# A nanobody against an IclR family regulator

The target is an IclR family transcriptional regulator from Actinomycetes: MKDEARSEKGSNLIGVERTARILSAVADAENGNLTEIARRTSLNEATVLRYLNSLAALGYVERFNTAQYRLGWEIFRLGQRAFSGQVPADAVLPTMERLMLEFNETVNFAANKERSVVILEVVEGRRAVTKLSNVGQSDPWHASALGKALMATMPDSVWRDIVASSGLPELTPHTITTMKKMAAEITEVRQRGFAVDREEAAEELTCVAAAVPVTGGGPSRYALSISFLTHRLTPERLEHAGAQVIAGAAEIAKKLP

The starting nanobody is: QVQLVETGGGLVQAGGSLRLSCAASGRTISDYIIAWFRQAPGTEREFVALIWRKGSTKYADSVKGRFVISRDNDKNMAYLQMNSLKSEDTAIYYCGAGTNRRHYSPNTADRYDYWGQGTQVTVSS

This is the structural model for those sequences.
């Protein structure tokens, strides 16, 4: 019987699975510490160290201090090739810069990439204390304004399937954690034309987002957001930002092929 | 970067109380979600309690009503008051600090970037 051979063939890729887990753990471990990388991967330190040495020889990781590691140049090179030609920066950056100058807050541009909300461009506010948004970063579907804006353009069966798969984890006390409330939120986003994340993904941050319209209608591939410190946001400023992010998304839509 | 040190563990009889402390240095804890996790031999770290930056709290079902998490940002301290202790509460208790990680639930260890070395709590019958 061939079924047992297929199962054993799947196990022949353990080294690839471990490599991927270790690379992710290196990316996620803030200080690059070997002990923390081992903890995140559930592998012993000796095993992790052997993989890290091999990955360092190939340029995938870099040892920068005793027992401290970070992602290496080869990851950057591969990442650049993976994102090359996705969306021309000239199509989005002028609009993003205009919004940043108007609000002096961080502006993000994201895509639905293989059922993930992936940040493609960031224009940081000049007063922002932290630079937390990075190109390639993923946002939660249910808790980010970007995710909610994208889901609002989808048929109900599609966004419900996304949420069923990704879950509704409570990221803050304000996160929507039930399907019933999520459905009500999506209805509100459709009616308003823009999404609002009221400290749902991160405390003290309130974001607005609009999906980039698609010619002929249908689900959007891209969305645009503005991220505020909540204490700098009045109801009037929120409404204005909503209108401006809608207008910015429409502007970007005209520049895309 | 923040460094965390747990204190207050020890041996206690079932039904008793202990108060764990988590002292932070290097950075103020006001920037972090603070959580307590515990680990018994042969298990993964188990969520116990968390406190968000603005003071909202959440507890594992197994400790709800018996444990109280708190923070004192002025003293750069977090605490876990453990009452009505049971033998099942025996574990090493870890204090964790984490920032805005969008895809990790604060109920999971992966949300937290910095950890103390842990303090042993042993509940005898």
């Amino acid at each position: 019987m061939k079924d047992e051979a297929r199962s054993e063939k799947g196990s022949n890729l353990i080294g690839v699975e471990r490599t991927a887990r270790i690379l992710s753990a290196v990316a996620d471990a803030e200080n690059g510490n070997l002990t923390e990388i081992a903890r995140r991967t559930s592998l012993n330190e000796a095993t992790v160290l052997r993989y890290l040495n091999s990955l360092a020889a190939l340029g995938y990781v870099e040892r920068f201090n005793t027992a401290q590691y970070r992602l290496g140049w080869e990851i950057f090179r591969l990442g650049q090739r993976a994102f090359s030609g996705q969306v021309p920066a000239d199509a989005v950056l002028p609009t993003m810069e205009r919004l940043m100058l108007e609000f002096n807050e961080t502006v993000n541009f994201a895509a639905n990439k293989e059922r993930s909300v992936v940040i493609l461009e960031v224009v940081e506010g000049r007063r922002a204390v932290t630079k937390l948004s990075n190109v390639g970063q993923s946002d939660p579907w249910h808790a980010s304004a970007l995710g909610k804006a994208l889901m609002a353009t989808m048929p109900d069966s599609v966004w419900r399937d996304i949420v069923a798969s990704s879950g509704l984890p409570e990221l803050t006390p304000h996160t929507i954690t039930t399907m019933k409330k999520m459905a009500a939120e999506i209805t509100e986003v459709r009616q308003r034309g823009f999404a609002v994340d009221r400290e749902e993904a991160a405390e003290e941050l309130t974001c607005v987002a609009a999906a980039v319209p698609v010619t002929g209608g249908g689900p959007s591939r891209y969305a645009l957001s503005i991220s505020f410190l909540t204490h700098r946001l009045t109801p009037e400023r929120l409404e204005h930002a909503g209108a401006q992010v809608i207008a910015g998304a429409a502007e970007i839509a005209k520049k895309l092929p | 970067q923040v460094q965390l040190v747990e204190t207050g563990g020890g041996l206690v009889q079932a039904g008793g109380s202990l108060r764990l402390s988590c002292a932070a240095s290097g950075r103020t804890i006001s920037d972090y979600i603070i959580a307590w996790f515990r680990q018994a031999p042969g298990t993964e770290r188990e969520f116990v309690a968390l406190i968000w930056r603005k003071g909202s709290t959440k507890y594992a079902d197994s400790v709800k009503g018996r444990f109280v998490i708190s923070r004192d940002n002025d003293k750069n301290m977090a605490y876990l008051q453990m009452n009505s202790l049971k033998s099942e509460d025996t574990a090493i208790y870890y204090c964790g600090a984490g920032t805005n990680r969008r895809h990790y639930s604060p109920n999971t260890a992966d949300r937290y970037d910095y950890w103390g070395q842990g303090t042993q709590v042993t509940v005898s019958s």

The site is rich in charge. Target helices supply D28, E36, R39 and R40, while loops supply E30, Q137–P140, P169–P173 and the acidic E199, E203 and E204. The nanobody meets it mainly with CDR2 and CDR3. Numbering runs sequentially along each chain, not by an antibody scheme.

All structures and binding effects here are computed, not measured. Each candidate applies swaps to the best binder so far, called the template.

## R53K

In CDR2, R53 forms a salt bridge with target E204 and lies against target E203, hydrogen-bonding to it through its own backbone. With the swap, predicted affinity increases, and this candidate becomes the template.

Lysine keeps the charge and both E203 contacts, though not the bridge. In CDR3, R101 loses its bridge to target D28, and R102 moves there from target D139 and P140. The benefit may lie in this rearrangement.

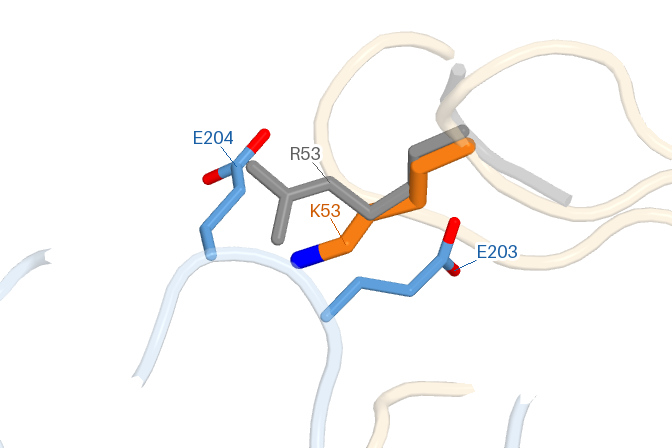
R53K beside target E203 and E204, with the old side chain gray, the new one orange and target residues blue. Each close-up shows one of several predicted models, with close polar atoms joined by dashes; the text goes by what most predictions agree on, which may be fewer bonds.

## W52L + R102K

W52 in CDR2 rests against target E170, T172, P173 and E203, while R102 holds target D28 by a salt bridge and a hydrogen bond. The predicted effect is strongly negative, and the template stays.

No reliable pose emerges. Leucine covers less surface than tryptophan, and lysine offers fewer hydrogen bonds than arginine; either could matter.

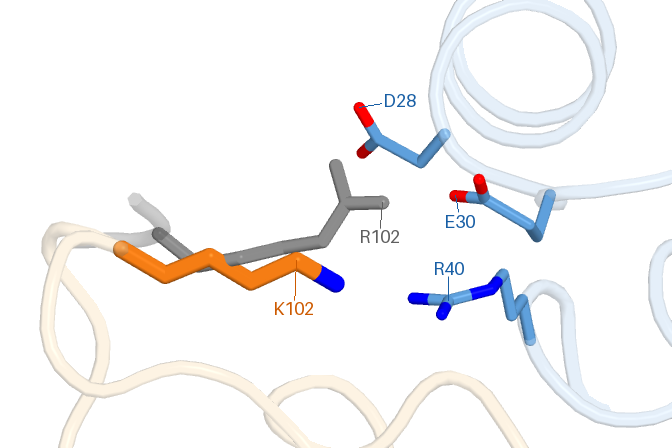
R102K laid onto the template's pose, with target D28, E30 and R40.

## Y112D

Y112 in CDR3 hydrogen-bonds to target R40 through its backbone. By the model, the candidate is far less likely to bind, and it is dropped.

The model cannot place it convincingly. Aspartate has the same backbone atoms, so the tyrosine ring probably matters indirectly, perhaps by supporting the loop's shape.

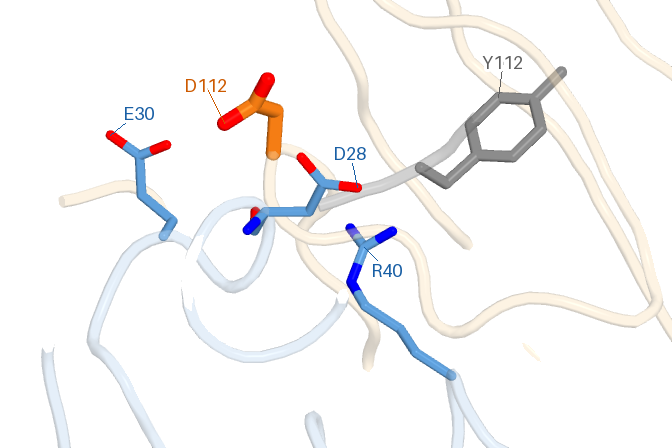
Y112D laid onto the template's pose, near target D28, E30 and R40.

## Y104T + Y112K

Y104 in CDR3 only grazes target D28 and L171, and Y112 makes its backbone bond to target R40. Predicted affinity decreases sharply, so neither swap is kept.

Again the pose is uncertain. Failure with either charge at 112 fits a need for the ring, although Y104T may contribute.

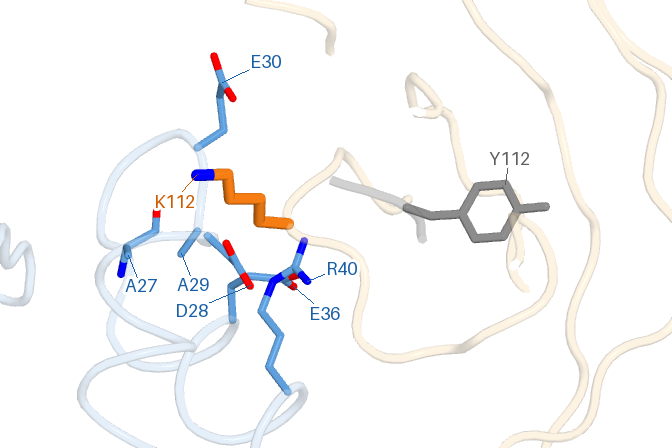
Y112K laid onto the template's pose, with target D28, E30, E36 and R40.

## R102H + H103G

R102 pairs with target D28. Its neighbor H103 lies along target S138–P140 and hydrogen-bonds to the S138 backbone. The model rates this candidate less likely to bind, leaving the template in place.

Neither new residue holds a steady contact, and the pose shifts. Histidine is shorter than arginine and mostly neutral, and glycine has no side chain, so two anchors are probably lost together.

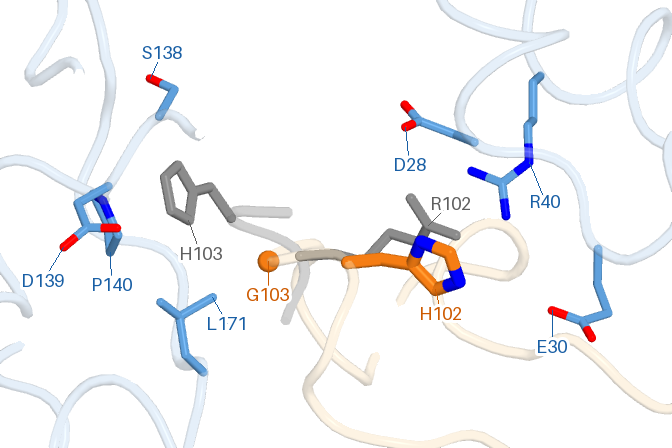
R102H + H103G, with target D28 and S138–P140.

## Y112G + D113N

Beside the backbone bond of Y112, binder D113 makes a salt bridge with target R40, while also sitting near the like-charged target E30. The predicted effect is large and negative, and the pair is discarded.

No dependable complex is found. Glycine may loosen the loop, and asparagine gives up the bridge; any relief from repulsion appears insufficient.

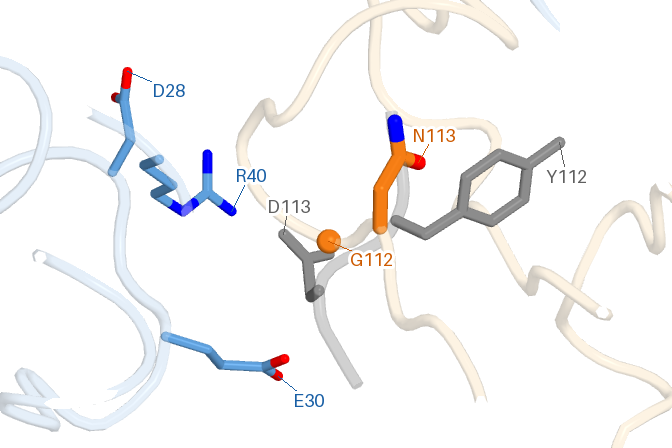
D113N + Y112G near target D28, E30 and R40.

## S105L + Y114R

In CDR3, S105 brushes target P169, and Y114 lies against target E30 and hydrogen-bonds to it. Predicted affinity decreases, and the template is retained.

L105 does settle against target P169, but R114 finds no steady partner and the pose shifts. Opposite charge alone evidently does not guarantee a salt bridge, though either swap could drive the shift.

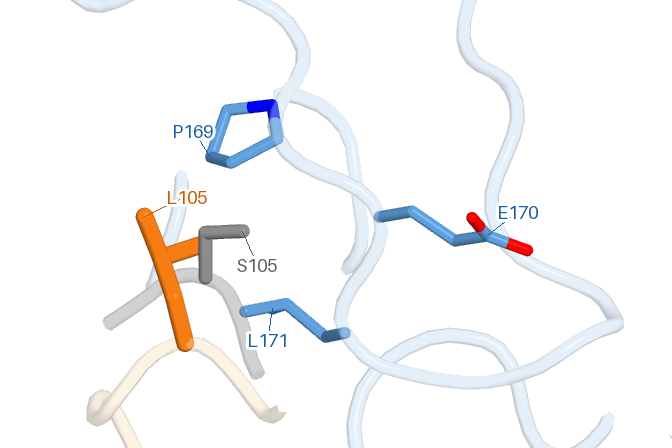
S105L beside target P169, E170 and L171.

## W52T

W52 spans target E170, T172, P173 and E203. Changing it alone makes the binder much less likely to bind, by the model, and the swap is rejected.

The prediction yields no trustworthy pose. A small, branched threonine probably cannot replace the broad indole ring that rests on two target loops at once.

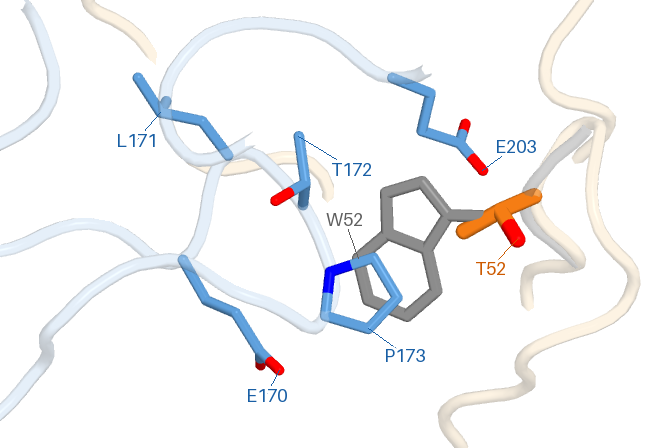
W52T laid onto the template's pose, with target E170–P173 and E203.

## N100L

N100 in CDR3 sits against target A202. The predicted effect is strongly negative, so asparagine stays.

The model finds no convincing arrangement. Leucine might seem a natural partner for alanine, and the contacts do not explain the loss. The polar amide may help shape CDR3.

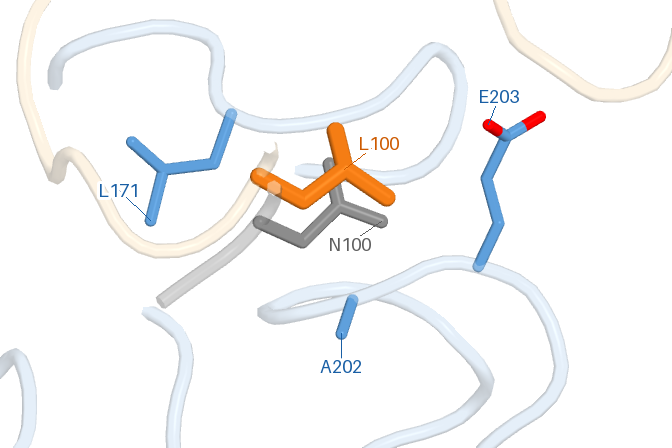
N100L near target L171, A202 and E203.

## H103Y + D110N

H103 lines target S138–P140, while D110, also in CDR3, lightly touches target R39 and R40. This candidate is more likely to bind, by the model, and takes over as the template.

Y103 gives up the hydrogen bond to target S138 but keeps D139 and P140 and reaches L171 and A201. N110 remains marginal, and binder N100 gains a bond to the target E203 backbone. The larger ring plausibly suits this partly nonpolar patch, but neither swap is tested alone.

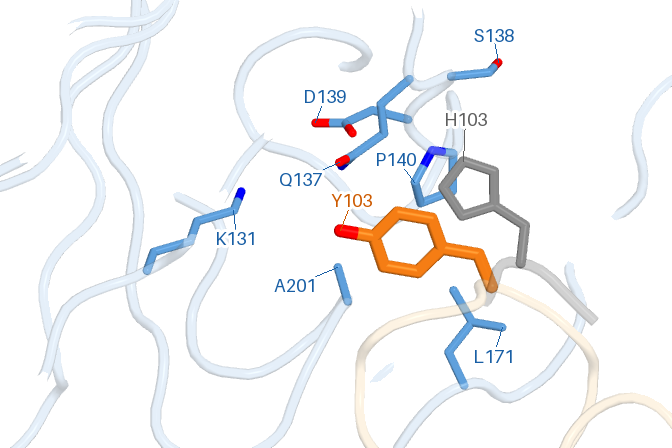
H103Y among target S138–P140, L171 and A201.

## I33A + P106Y

I33 in CDR1 has no steady target contact, and P106 in CDR3 just reaches target E170 and L171. Predicted affinity increases, and both swaps enter the template.

Y106 lies against target E170 and forms a backbone-to-backbone hydrogen bond with it, while A33 grazes target E203. Binder R111 regains a bond to the target L171 backbone, though S56 and N100 lose contacts. Replacing proline frees a backbone NH, which may explain the gain, but I33A could share the credit.

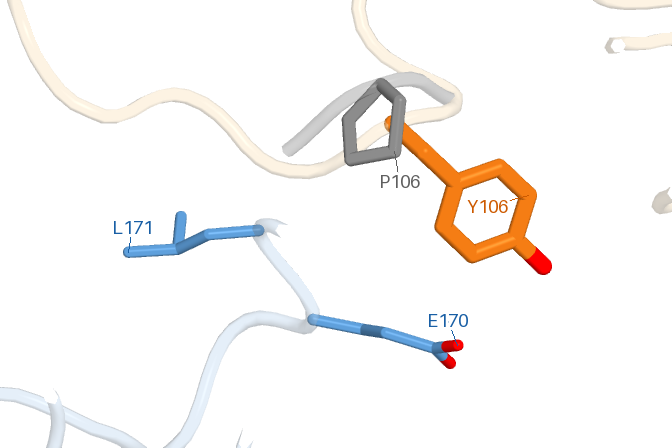
P106Y beside target E170 and L171.

## S56G + Y104H

S56 in CDR2 has only a faint contact with target P173, as Y104 has with target D28 and L171. Predicted affinity is essentially unchanged, and the template stands.

G56 makes no steady contact, and H104 still skims target L171. Both positions seem peripheral and tolerant of these swaps.

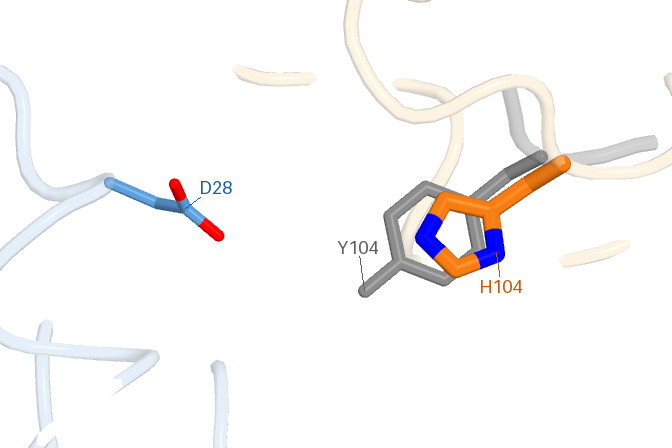
Y104H near target D28.

## W52R + D113E

W52 now covers target T172, P173 and E203, and D113 bridges to target R40. By the model, binding becomes far less likely, and the candidate is set aside.

It has no reliable pose. Despite the nearby acids, arginine may be a poor substitute for a broad ring, and the longer glutamate may misplace the charge at 113.

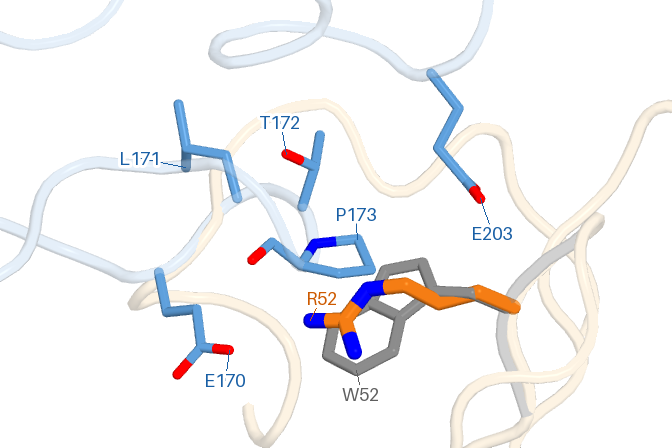
W52R laid onto the template's pose, with target E170–P173 and E203.

## W52M + A109D

W52 rests on target T172, P173 and E203, while A109 in CDR3 hardly meets target R39. Predicted affinity decreases steeply, so the template is unchanged.

Yet M52 touches the same residues, and D109 gains a salt bridge with target R39. Elsewhere, K53 loses packing against target E203 and N110 against target R40. The contacts do not readily explain so large a drop; flexible methionine may support the interface less well than a rigid ring.

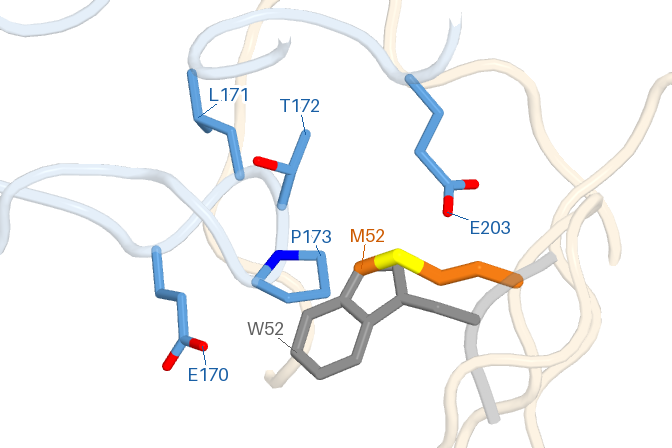
W52M with target T172, P173 and E203.

## Y103D + A109G

Y103 now hydrogen-bonds to target Q137 and lies on target P140 and L171, while A109 grazes target R39. The predicted effect is heavily negative, and neither swap goes forward.

G109 stays marginal, but D103 sits near the like-charged target D28. The pose shifts, and R101 replaces R102 as the partner of that acid. Lost ring packing and added repulsion are the likely causes.

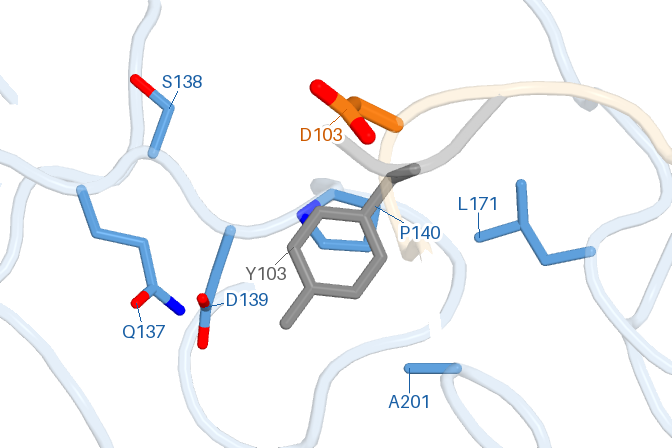
Y103D among target Q137–P140, L171 and A201.

## K54P + R101F

K54 in CDR2 forms a salt bridge with target E199, and R101 forms one with target E30. The model makes this candidate much less likely to bind, and it is abandoned.

Its placement is uncertain. Both swaps remove a positive charge facing an acid, and proline may also distort CDR2.

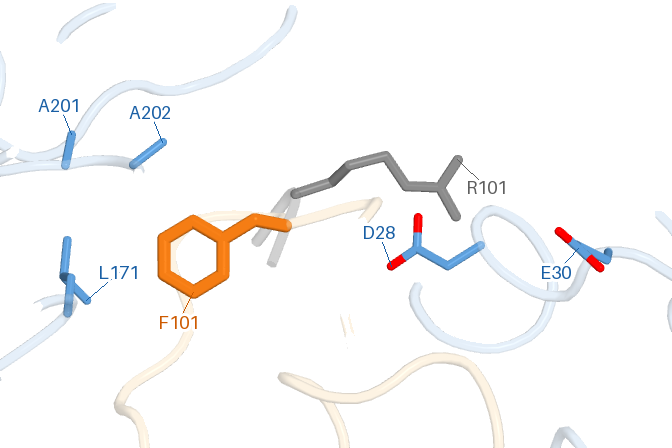
R101F near target D28 and E30.

## N100S + R101P

N100 is now only in light contact with target L171, while R101 bridges to target E30. Predicted affinity decreases markedly, and the template holds.

Neither new residue engages the target steadily, and binder R111 loses its bond to the target L171 backbone. The missing bridge and a backbone constrained by proline could both contribute, as could the loss of asparagine.

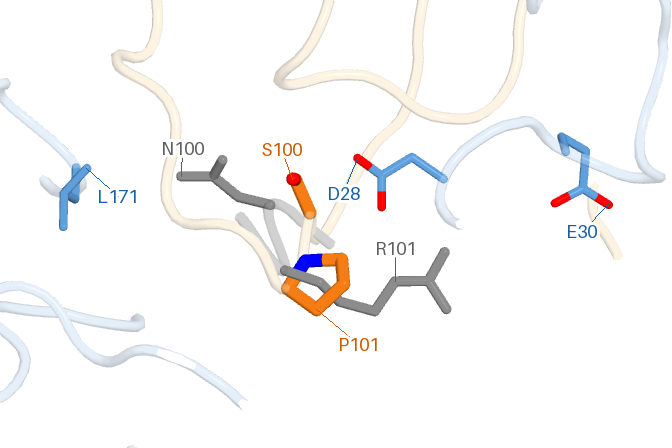
N100S + R101P, with target D28, E30 and L171.

## What the target asks of a binder

The best design carries I33A + R53K + H103Y + P106Y + D110N. It has a confidently modelled interface and is predicted to be far more likely to bind than the starting nanobody.

Its sequence is: QVQLVETGGGLVQAGGSLRLSCAASGRTISDYAIAWFRQAPGTEREFVALIWKKGSTKYADSVKGRFVISRDNDKNMAYLQMNSLKSEDTAIYYCGAGTNRRYYSYNTANRYDYWGQGTQVTVSS

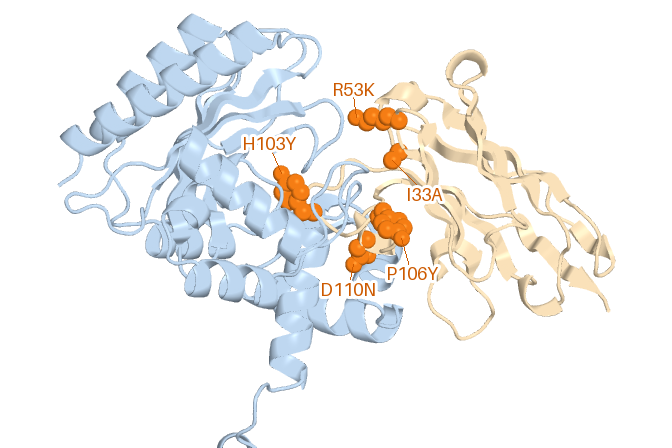
The whole final complex, with the target pale blue, the binder pale orange and side chains that differ from the start as orange spheres.

The predictions favor positive side chains facing the target's acids. In the final model, binder K53, K54 and K58 pair with target E204, E199 and E170, and binder R101 and R102 with target E30 and D28. Binder D113 supplies the opposite charge for target R40.

They also favor aromatic rings: binder W52 over target T172, P173 and E203, Y103 on target P140 and L171, Y106 against target E170, and Y114 against target E30. Backbone bonds to target E170, L171, E203 and R40 complete the fit.

Single swaps argue for keeping binder W52, N100 and Y112, although the last two show little direct side-chain contact. Paired swaps, which are less conclusive, argue against glycine or an acid at 103 and against removing the charges at 54, 101, 102 and 113. Positions 56 and 104 appear more forgiving, and a new salt bridge at 109 is not enough to rescue a design lacking W52.